# Editing an antibody Fv against a YdhG-like protein

The target is a bacterial YdhG-like domain-containing protein: MAKQKIELNSEVSAFLDALEHPLRPVIEELRIGILSADNNLTESIKWNGPNYSLGGEDRITMRVQPPTSASIQLIFHRGAKKQERPKSKLIDDPSNLLIWKENDRAVATFKSVADLEEEQPHLTAIVKKWLSAAK

The starting Fv, numbered sequentially along each chain: VH: EVQLQESGPSLVKPSQTLSLTCSVTGDSILLDDWSWIRKFPGNKLEYMGYIELDDDTYYHPSLKSRISITRDTSKNQYYLQLNSVTTEDTATYYCARNGGDYWGQGTSVTVSS VL: DIVLTQSPATLSVTPGDSVSLSCRASQSIGKNLHWYQQKSHESPRLLIKYASQLESGIPSRFSGSGSGTDFTLSINSVETEDFGMYFCQQSYTDPKTFGGGTKLEIK

Modelled complex:
Amino acid sequence: MAKQKIELNSEVSAFLDALEHPLRPVIEELRIGILSADNNLTESIKWNGPNYSLGGEDRITMRVQPPTSASIQLIFHRGAKKQERPKSKLIDDPSNLLIWKENDRAVATFKSVADLEEEQPHLTAIVKKWLSAAK
Amino acid sequence: EVQLQESGPSLVKPSQTLSLTCSVTGDSILLDDWSWIRKFPGNKLEYMGYIELDDDTYYHPSLKSRISITRDTSKNQYYLQLNSVTTEDTATYYCARNGGDYWGQGTSVTVSS
Amino acid sequence: DIVLTQSPATLSVTPGDSVSLSCRASQSIGKNLHWYQQKSHESPRLLIKYASQLESGIPSRFSGSGSGTDFTLSINSVETEDFGMYFCQQSYTDPKTFGGGTKLEIK
């Protein structure tokens, strides 16, 4: 299996350093896991947390506030632009990792590195499906 | 560009309910947490509470028995309801994105007989 | 609740002076301290986030420092547009709280 070179955005790293979240190990593994799904993803700070865009369109946002929170969440979405709502869920998630808020907005929650390691294959599949479907 | 705008009554009688609306353009209220903040006469700011992207709310403990923050995602609006107001609730009310980077222009509310 | 104590309450200066504003937290909050400016009849404007990170669009004469309980906002060479109220705010834990403010006014 070829390793991809993962370039973490230094502004996002500085933000996370200042935040001092106790779950920083979970955040770091999620950053790597998301970016490794597609070489064209870019990382930035948006909505007060790490944000991931493809082709200039926002797709995944990491909820990291407040630093006293017991979990880290990923929000899968299609950005802030108003779009027609899909008639059904954008992707199929047989692992049930996602909790759906709308047909095009879903949340995954992680409380520890162990949780993330257990869910990693499912997360990788979900990220790839989302990026393809959210176009 | 993100814009927030408060709307609602400028005068409310004691014991009534204050109801305010925040209309958001240029962002989706489903992608962040959204706050209500008020500024009392004398320049004291109070962070009243916020609504999270999953509809959980956090309220200032002194307000918890009488505050409600809700939203309507189809209108891209969120709301403040403050029950049983007194003259001590006279303030300028702001809506804001929780990171503090965008604020409404504020709406002045007076509680008076 | 985390209490934020700002000092001085008022700071009178001439344009061109450099100034420092203090915010002290009642317990350690790491770098979870933010600075806002509020001019008369305007909404608060975020200047500095996480103690030292300059918000986009804010002039570089503003800077922030500190960690733990003691924080400073510095304005190098005050301009006439800088007069107004300055508030610190912590985001470390709920309820989020503001300091009492420092008024920066013309001498």
């Amino acid at each position: 299996m070829a390793k991809q070179k993962i370039e973490l955005n230094s502004e996002v790293s500085a933000f996370l350093d200042a935040l001092e979240h106790p779950l920083r190990p979970v955040i770091e593994e999620l950053r790597i896991g998301i970016l490794s799904a597609d070489n064209n993803l870019t990382e930035s700070i948006k909505w007060n947390g790490p944000n991931y865009s493809l082709g200039g369109e926002d797709r995944i946002t990491m909820r990291v506030q407040p630093p006293t929170s017991a979990s880290i969440q990923l929000i899968f979405h299609r950005g802030a632009k108003k779009q027609e709502r899909p008639k059904s869920k954008l992707i199929d998630d047989p692992s049930n990792l996602l909790i759906w808020k709308e047909n095009d907005r879903a949340v995954a929650t992680f409380k520890s590195v162990a949780d993330l390691e257990e869910e990693q294959p499912h997360l990788t599949a979900i990220v790839k499906k989302w990026l393809s479907a959210a176009k | 560009e993100v814009q927030l705008q408060e709307s609602g009554p400028s005068l409310v009688k004691p014991s009534q309910t204050l109801s305010l609306t925040c209309s958001v353009t240029g962002d989706s209220i489903l992608l962040d947490d959204w706050s209500w903040i008020r500024k009392f006469p004398g320049n004291k700011l109070e962070y009243m509470g916020y609504i999270e992207l999953d509809d959980d709310t956090y309220y200032h403990p002194s307000l918890k028995s009488r505050i409600s923050i809700t939203r309507d995602t189809s209108k891209n609006q969120y709301y403040l309801q403050l029950n049983s107001v007194t003259t001590e609730d006279t303030a300028t009310y702001y809506c804001a994105r929780n990171g503090g980077d965008y604020w409404g222009q504020g709406t002045s509310v007076t509680v008076s007989s | 609740d985390i209490v934020l104590t700002q000092s001085p309450a008022t700071l009178s200066v001439t344009p061109g002076d450099s100034v420092s504003l203090s915010c002290r937290a009642s317990q350690s909050i790491g770098k979870n301290l933010h600075w806002y400016q509020q001019k008369s009849h305007e909404s608060p404007r975020l200047l500095i986030k996480y103690a030292s990170q300059l918000e986009s669009g804010i002039p570089s004469r503003f800077s922030g420092s500190g960690s733990g309980t003691d924080f400073t906002l510095s304005i190098n060479s005050v301009e006439t547009e800088d007069f107004g109220m300055y508030f610190c705010q912590q985001s470390y834990t709920d309820p989020k709280t503001f300091g009492g403010g420092t008024k920066l006014e013309i001498k």

All structures and binding outcomes here are computed predictions, not laboratory measurements.

## Trial 1: light-chain Gly30 to Asn and Lys96 to Arg

Light-chain Gly30 grazes target Glu20, while light-chain Lys96 has no stable contact. With Asn and Arg there, is the variant a stronger or weaker binder than the start?

Result: Stronger, as modelled, so it becomes the running best. The new Asn rests against target Glu20, which may help, while the Arg finds no stable partner.

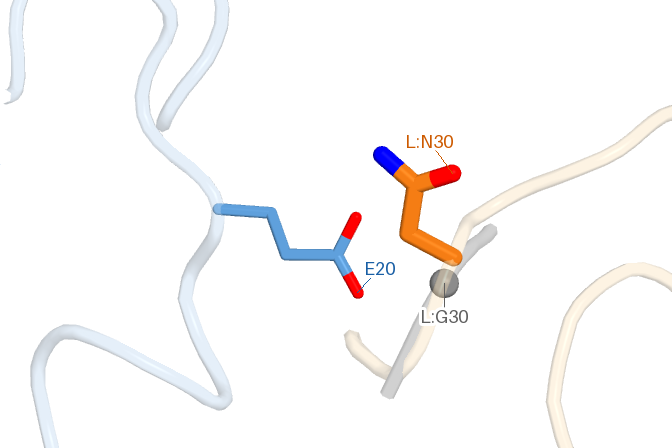
Light-chain Gly30 to Asn beside target Glu20, with old side chains gray, new ones orange and target residues blue. In every panel, a dashed line is a polar contact in that particular model; some don't hold up in repeat predictions, and the text doesn't count them.

## Trial 2: heavy-chain Leu31 to Phe; light-chain Asn32 to Arg

Heavy-chain Leu31 nestles among target Trp47, His77, Gly79 and Ala80. Light-chain Asn32 hydrogen-bonds to the backbone of target Leu19. What's the binding outcome of enlarging both?

Result: A large predicted reduction. No reliable bound arrangement emerges, so contacts cannot explain it.

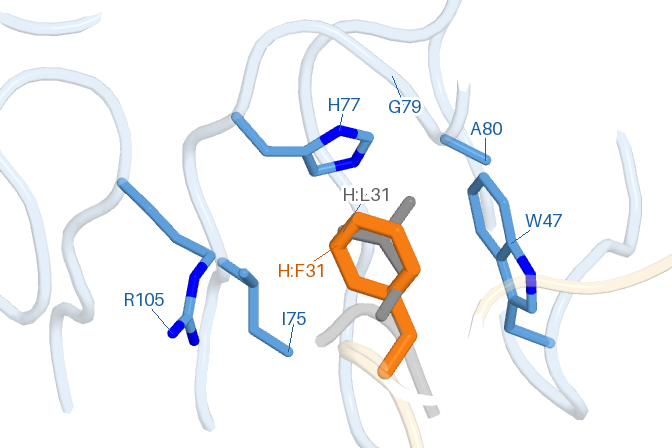
Heavy-chain Leu31 to Phe near target Trp47, His77 and Ala80.

## Trial 3: heavy-chain Leu31 to Tyr; light-chain Ser91 to Asp

Heavy-chain Leu31 occupies that same niche, and light-chain Ser91 brushes target Pro66 and Pro67. What impact do Tyr and Asp have on binding strength?

Result: Predicted strength decreases sharply. Again the complex is too uncertain to show which edit is responsible.

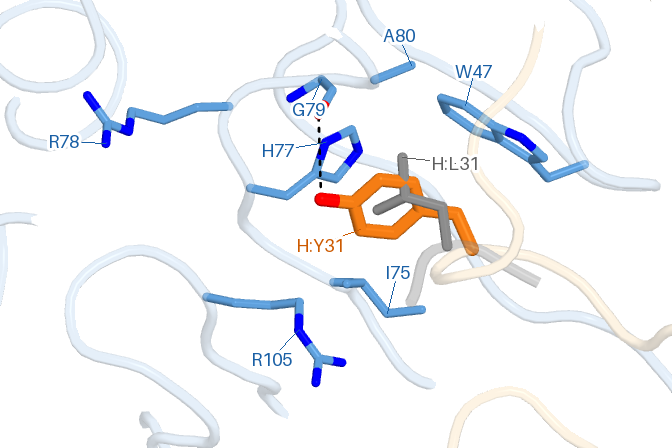
Heavy-chain Leu31 to Tyr near target Trp47, His77 and Ala80.

## Trial 4: heavy-chain Leu31 to Phe, Asp32 to Trp and Asp33 to Phe; light-chain Asn30 to Arg

Heavy-chain Leu31 and Asp32 touch target Trp47, heavy-chain Asp33 salt-bridges target Arg63, and light-chain Asn30 meets target Glu20. Is this variant stronger or weaker than the running best?

Result: Much weaker, by prediction. Heavy-chain Phe31 keeps the niche, the Trp contacts target Trp47 and Asn48, and the Arg bonds to target Glu20's backbone. However, the salt bridge disappears and heavy-chain Asp27 and Arg97 leave target Trp47, both plausible costs.

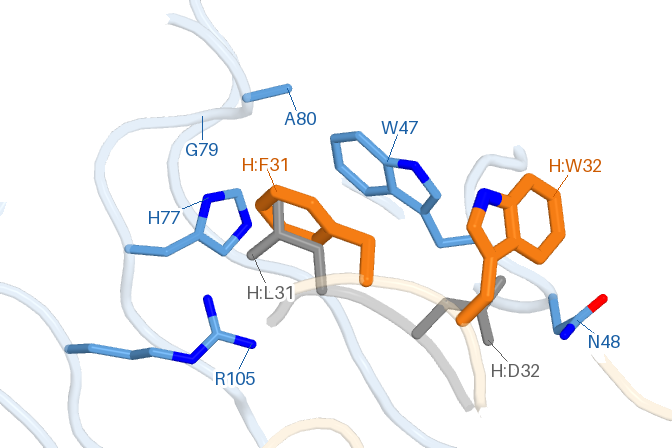
Heavy-chain Leu31 to Phe and Asp32 to Trp near target Trp47, Asn48 and His77.

## Trial 5: heavy-chain Asp27 to Ile and Asp33 to Trp; light-chain Lys31 to Asn and Asn32 to Val

The two aspartates bond to target Trp47 and Arg63, respectively; the light-chain pair contacts target Ala18 and Leu19. What's the outcome of replacing all four?

Result: A large reduction in computed binding. The Trp lies against target Trp47 and Asn48, and the new Asn retains target Ala18. Losing a salt bridge and two hydrogen bonds probably outweighs the bonds gained elsewhere.

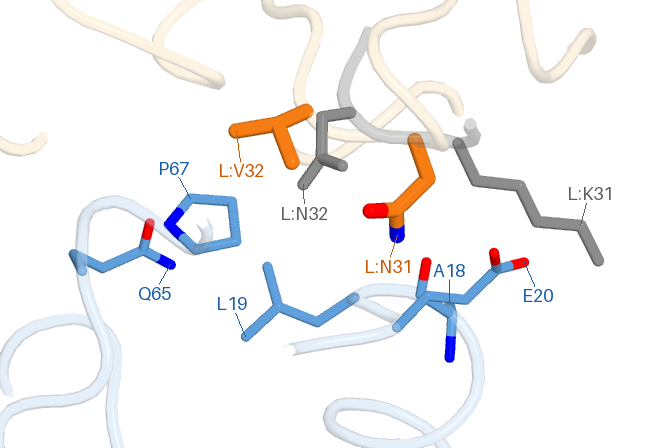
Light-chain Asn32 to Val and Lys31 to Asn near target Ala18 and Leu19.

## Trial 6: heavy-chain Asp32 to Val, Tyr50 to Glu and Glu52 to Trp; light-chain Tyr92 to Met

Heavy-chain Asp32 touches target Trp47, while heavy-chain Tyr50 skims target Arg63 and heavy-chain Glu52 salt-bridges it. Light-chain Tyr92 covers target Pro67 and Thr68. How do these edits affect binding strength?

Result: Modelled strength decreases. Val and Trp keep their neighbors, but the salt bridge goes, the new Glu finds no partner, and Met holds only target Pro67. Heavy-chain Asp27 and Arg97 also release target Trp47. Any of these losses could contribute.

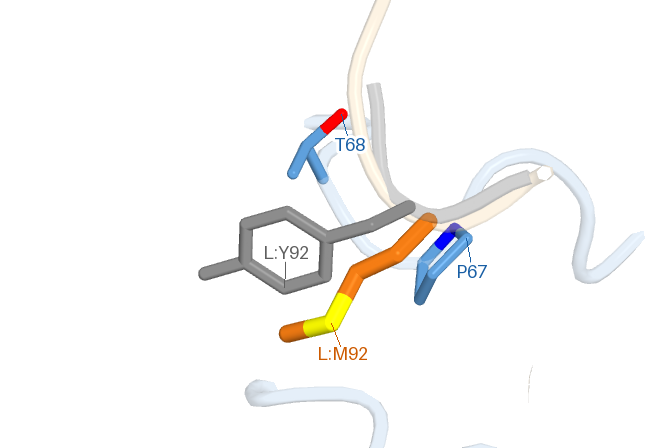
Light-chain Tyr92 to Met beside target Pro67 and Thr68.

## Trial 7: heavy-chain Leu31 to Phe and Asp32 to His

Both original CDR-H1 residues lean on target Trp47. Do two rings make a stronger or weaker binder?

Result: Weaker, in the prediction. Phe preserves the leucine's contacts and His hydrogen-bonds to target Trp47, but heavy-chain Asp27 loses its hold there. The added bulk may unsettle the loop.

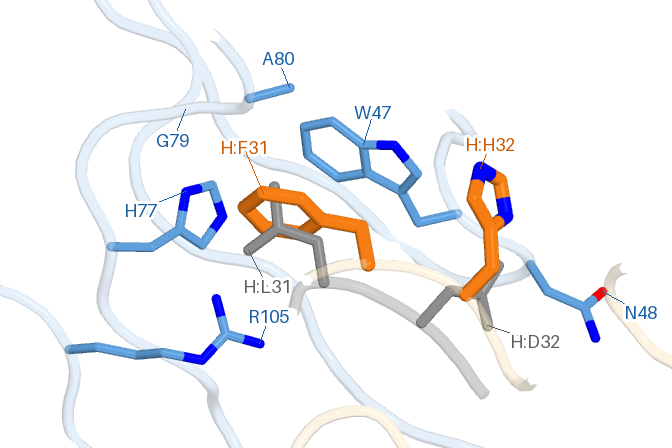
Heavy-chain Leu31 to Phe and Asp32 to His near target Trp47, Asn48 and His77.

## Trial 8: heavy-chain Asp32 to Tyr; light-chain Tyr50 to Ile

Heavy-chain Asp32 adjoins target Trp47. Light-chain Tyr50 lies against the target's helical Phe15, Ala18 and Leu19 and hydrogen-bonds to target Asn48 and Gln65. What's the binding outcome?

Result: A predicted reduction. Ile retains target Phe15 and Ala18 but cannot make those hydrogen bonds. The new Tyr touches target Trp47 while heavy-chain Asp27 and Arg97 lose it, so either edit could be costly.

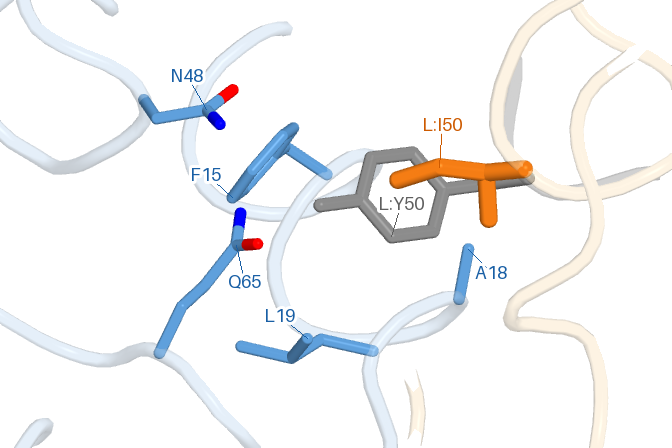
Light-chain Tyr50 to Ile near target Phe15, Ala18, Asn48 and Gln65.

## Trial 9: heavy-chain Asp33 to Thr

This aspartate pairs with the positive charge of target Arg63. What impact does neutral Thr have?

Result: Computed binding strength decreases. Thr makes no lasting contact, and since this edit stands alone, it suggests that the salt bridge matters.

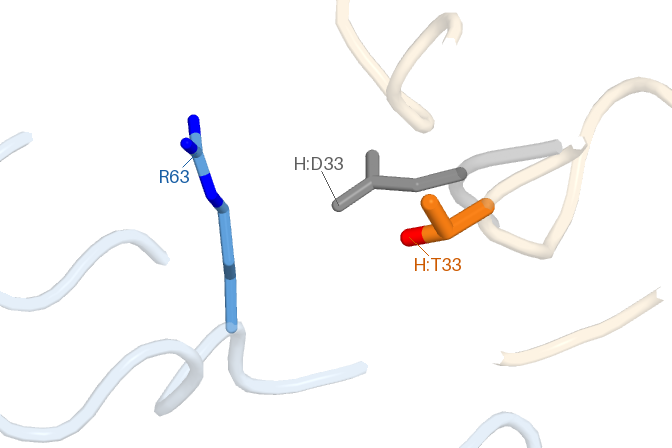
Heavy-chain Asp33 to Thr beside target Arg63.

## Trial 10: heavy-chain Asp32 to Gly

This aspartate sits against Trp47 in a target loop. Without its side chain, is the binder stronger or weaker?

Result: Stronger, as computed, and the edit joins the running best. Gly only grazes target Trp47, while light-chain Thr93 gains a hydrogen bond to target Thr68. Removing the side chain may relieve crowding or spare a charge from partial burial.

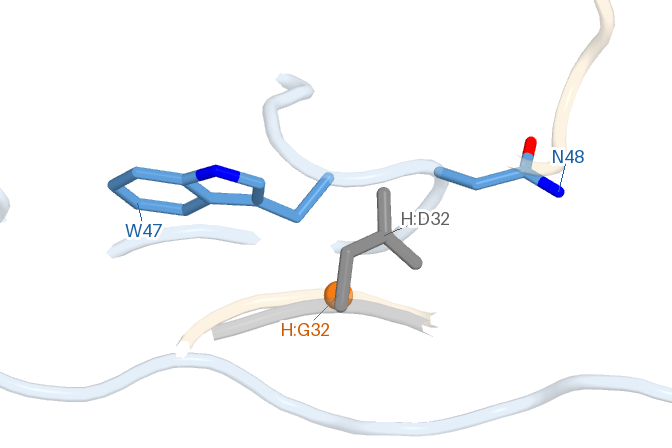
Heavy-chain Asp32 to Gly beside target Trp47 and Asn48.

## Trial 11: light-chain Asn30 to Gly

This CDR-L1 asparagine rests on target Glu20. What's the outcome of restoring the starting Gly?

Result: No meaningful shift in predicted binding, so Asn stays. The contact fades at little apparent cost. Light-chain Arg96 may therefore have contributed in the first trial, though its contacts don't show how.

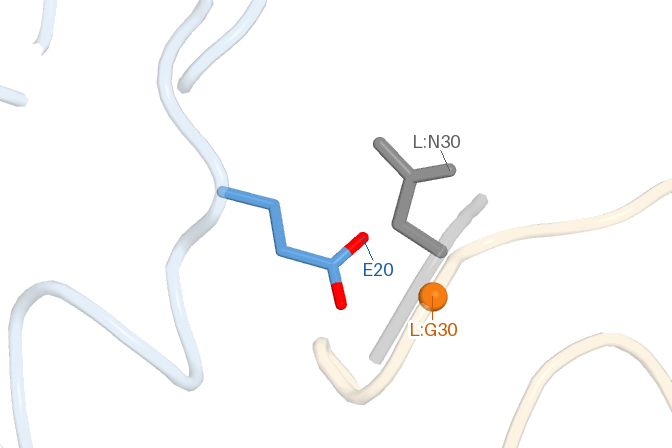
Light-chain Asn30 to Gly beside target Glu20.

## Trial 12: light-chain Thr93 to Pro

This CDR-L3 threonine touches and hydrogen-bonds to target Thr68. How does Pro affect binding strength?

Result: Predicted strength decreases greatly. The contact vanishes, the binder shifts, and packing against target Glu20, Arg63 and Ala80 suffers. Proline lacks both a hydroxyl and a backbone NH, and its rigid ring probably reshapes the loop.

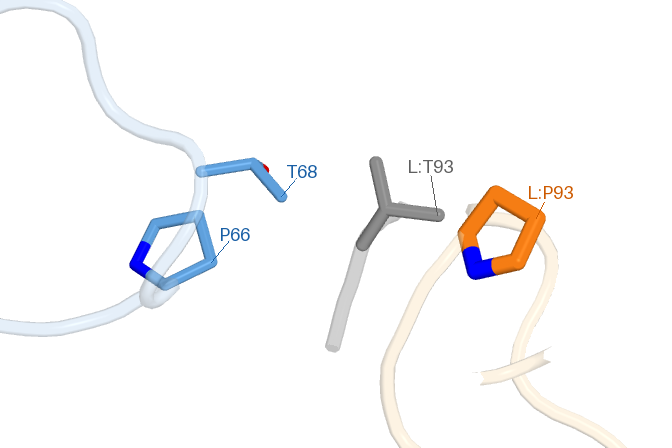
Light-chain Thr93 to Pro near target Pro66 and Thr68.

## Trial 13: heavy-chain Glu52 to Met, Leu53 to Met and Asp54 to Asn; light-chain Ser91 to Thr

Heavy-chain Glu52 and Asp54 salt-bridge target Arg63 and Lys101, respectively, and heavy-chain Leu53 touches target Ile75. Light-chain Ser91 skims the target loop around Pro66. Is this variant stronger or weaker?

Result: Stronger, by prediction, and all four edits carry forward. Heavy-chain Met52 lies along target Arg63, heavy-chain Met53 spans target Thr61 and Ile75, and the Asn hydrogen-bonds to target Gln73. The new Thr remains peripheral. Heavy-chain Asp55 gains a salt bridge to target Arg105. Flexible methionines may fit these strands well enough to help offset two lost salt bridges, but no single edit can take the credit.

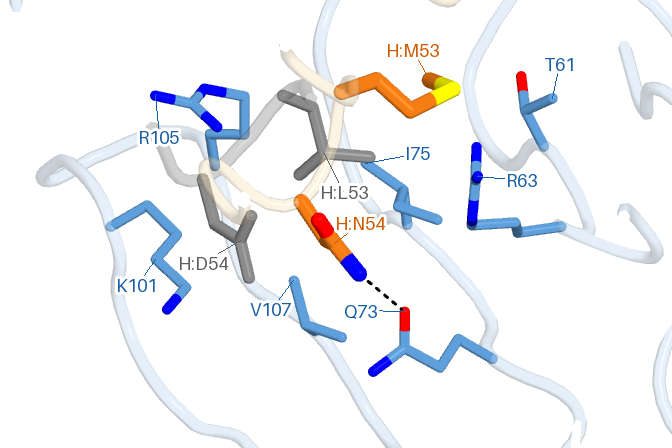
Heavy-chain Leu53 to Met and Asp54 to Asn near target Thr61, Gln73, Ile75 and Lys101.

## Trial 14: heavy-chain Gly32 to Leu

This glycine hardly reaches target Trp47. What's the binding outcome of a hydrophobic side chain here?

Result: A large modelled reduction, even though Leu contacts target Trp47 and Asn48. Contacts alone don't explain this; the loop may need glycine's small size or backbone freedom.

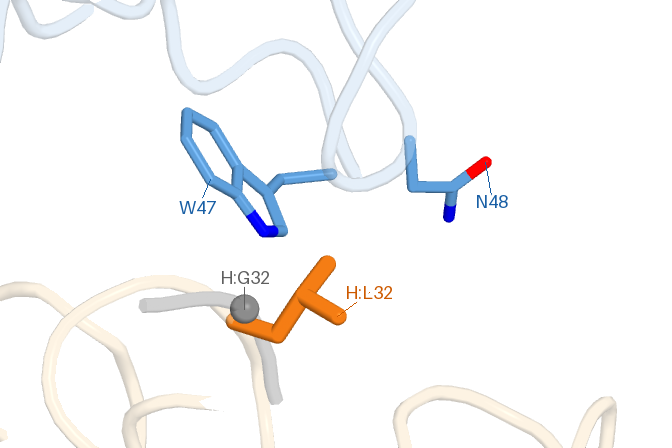
Heavy-chain Gly32 to Leu beside target Trp47 and Asn48.

## Trial 15: heavy-chain Tyr50 to Glu

This CDR-H2 tyrosine brushes target Arg63 and Pro66. What impact does a negative charge have?

Result: Predicted binding strength is essentially unaffected, and Tyr stays. Glu salt-bridges target Arg63, but heavy-chain Asp33 already does so, and a second bridge may only repay the cost of shedding water.

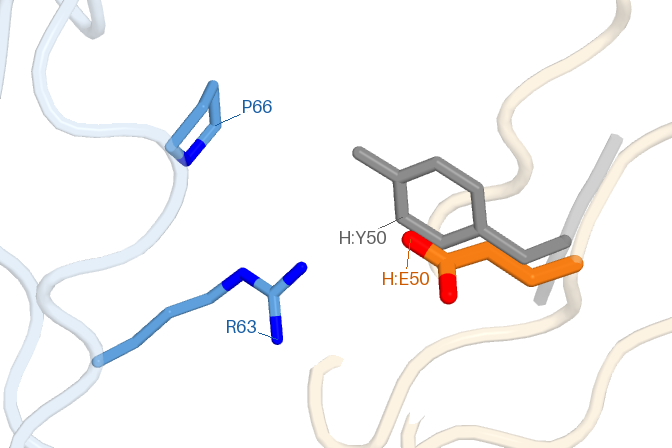
Heavy-chain Tyr50 to Glu near target Arg63 and Pro66.

## Trial 16: heavy-chain Asp33 to Trp and Tyr50 to Ile; light-chain Tyr50 to Ile and Thr93 to Met

Heavy-chain Asp33 pairs with target Arg63, which heavy-chain Tyr50 grazes. Light-chain Tyr50 and Thr93 hydrogen-bond to target Gln65 and Thr68, respectively. Is this more hydrophobic variant stronger or weaker?

Result: Far weaker, as modelled. Trp lies against target Arg63 and Gln65, and heavy-chain Asp56 takes over the salt bridge. Losing the three original polar links probably outweighs those gains.

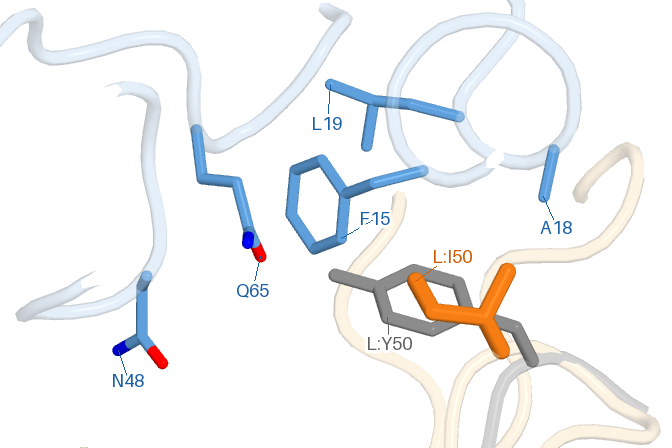
Light-chain Tyr50 to Ile near target Phe15, Ala18 and Gln65.

## What this target wants

The overall best comes from trial 13, with a confidently modelled interface and far better predicted binding than the start. It carries heavy-chain Gly32, Met52, Met53 and Asn54, and light-chain Asn30, Thr91 and Arg96.

Its sequence: VH: EVQLQESGPSLVKPSQTLSLTCSVTGDSILLGDWSWIRKFPGNKLEYMGYIMMNDDTYYHPSLKSRISITRDTSKNQYYLQLNSVTTEDTATYYCARNGGDYWGQGTSVTVSS VL: DIVLTQSPATLSVTPGDSVSLSCRASQSINKNLHWYQQKSHESPRLLIKYASQLESGIPSRFSGSGSGTDFTLSINSVETEDFGMYFCQQTYTDPRTFGGGTKLEIK

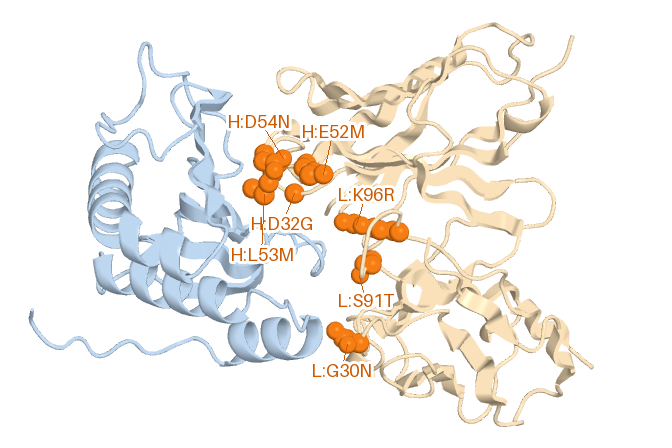
The final complex, target pale blue and binder pale orange, with side chains that differ from the start as orange spheres.

The predictions most clearly favor Gly at heavy-chain 32 beside target Trp47, Asp at heavy-chain 33 facing target Arg63, and hydrogen-bonding Thr over Pro at light-chain 93 against target Thr68.

On the less certain evidence of grouped edits, they favor flexible hydrophobic side chains at heavy-chain 52 and 53 and a neutral amide at 54, facing the target's strands. They also favor keeping aliphatic heavy-chain Leu31 in its niche, aromatic light-chain Tyr50 against the helix, and polar light-chain Asn32 bonded to the target backbone.

They disfavor bulk at heavy-chain 32 and, more tentatively, rings at heavy-chain 31 or trading several of these polar anchors for hydrophobic contact.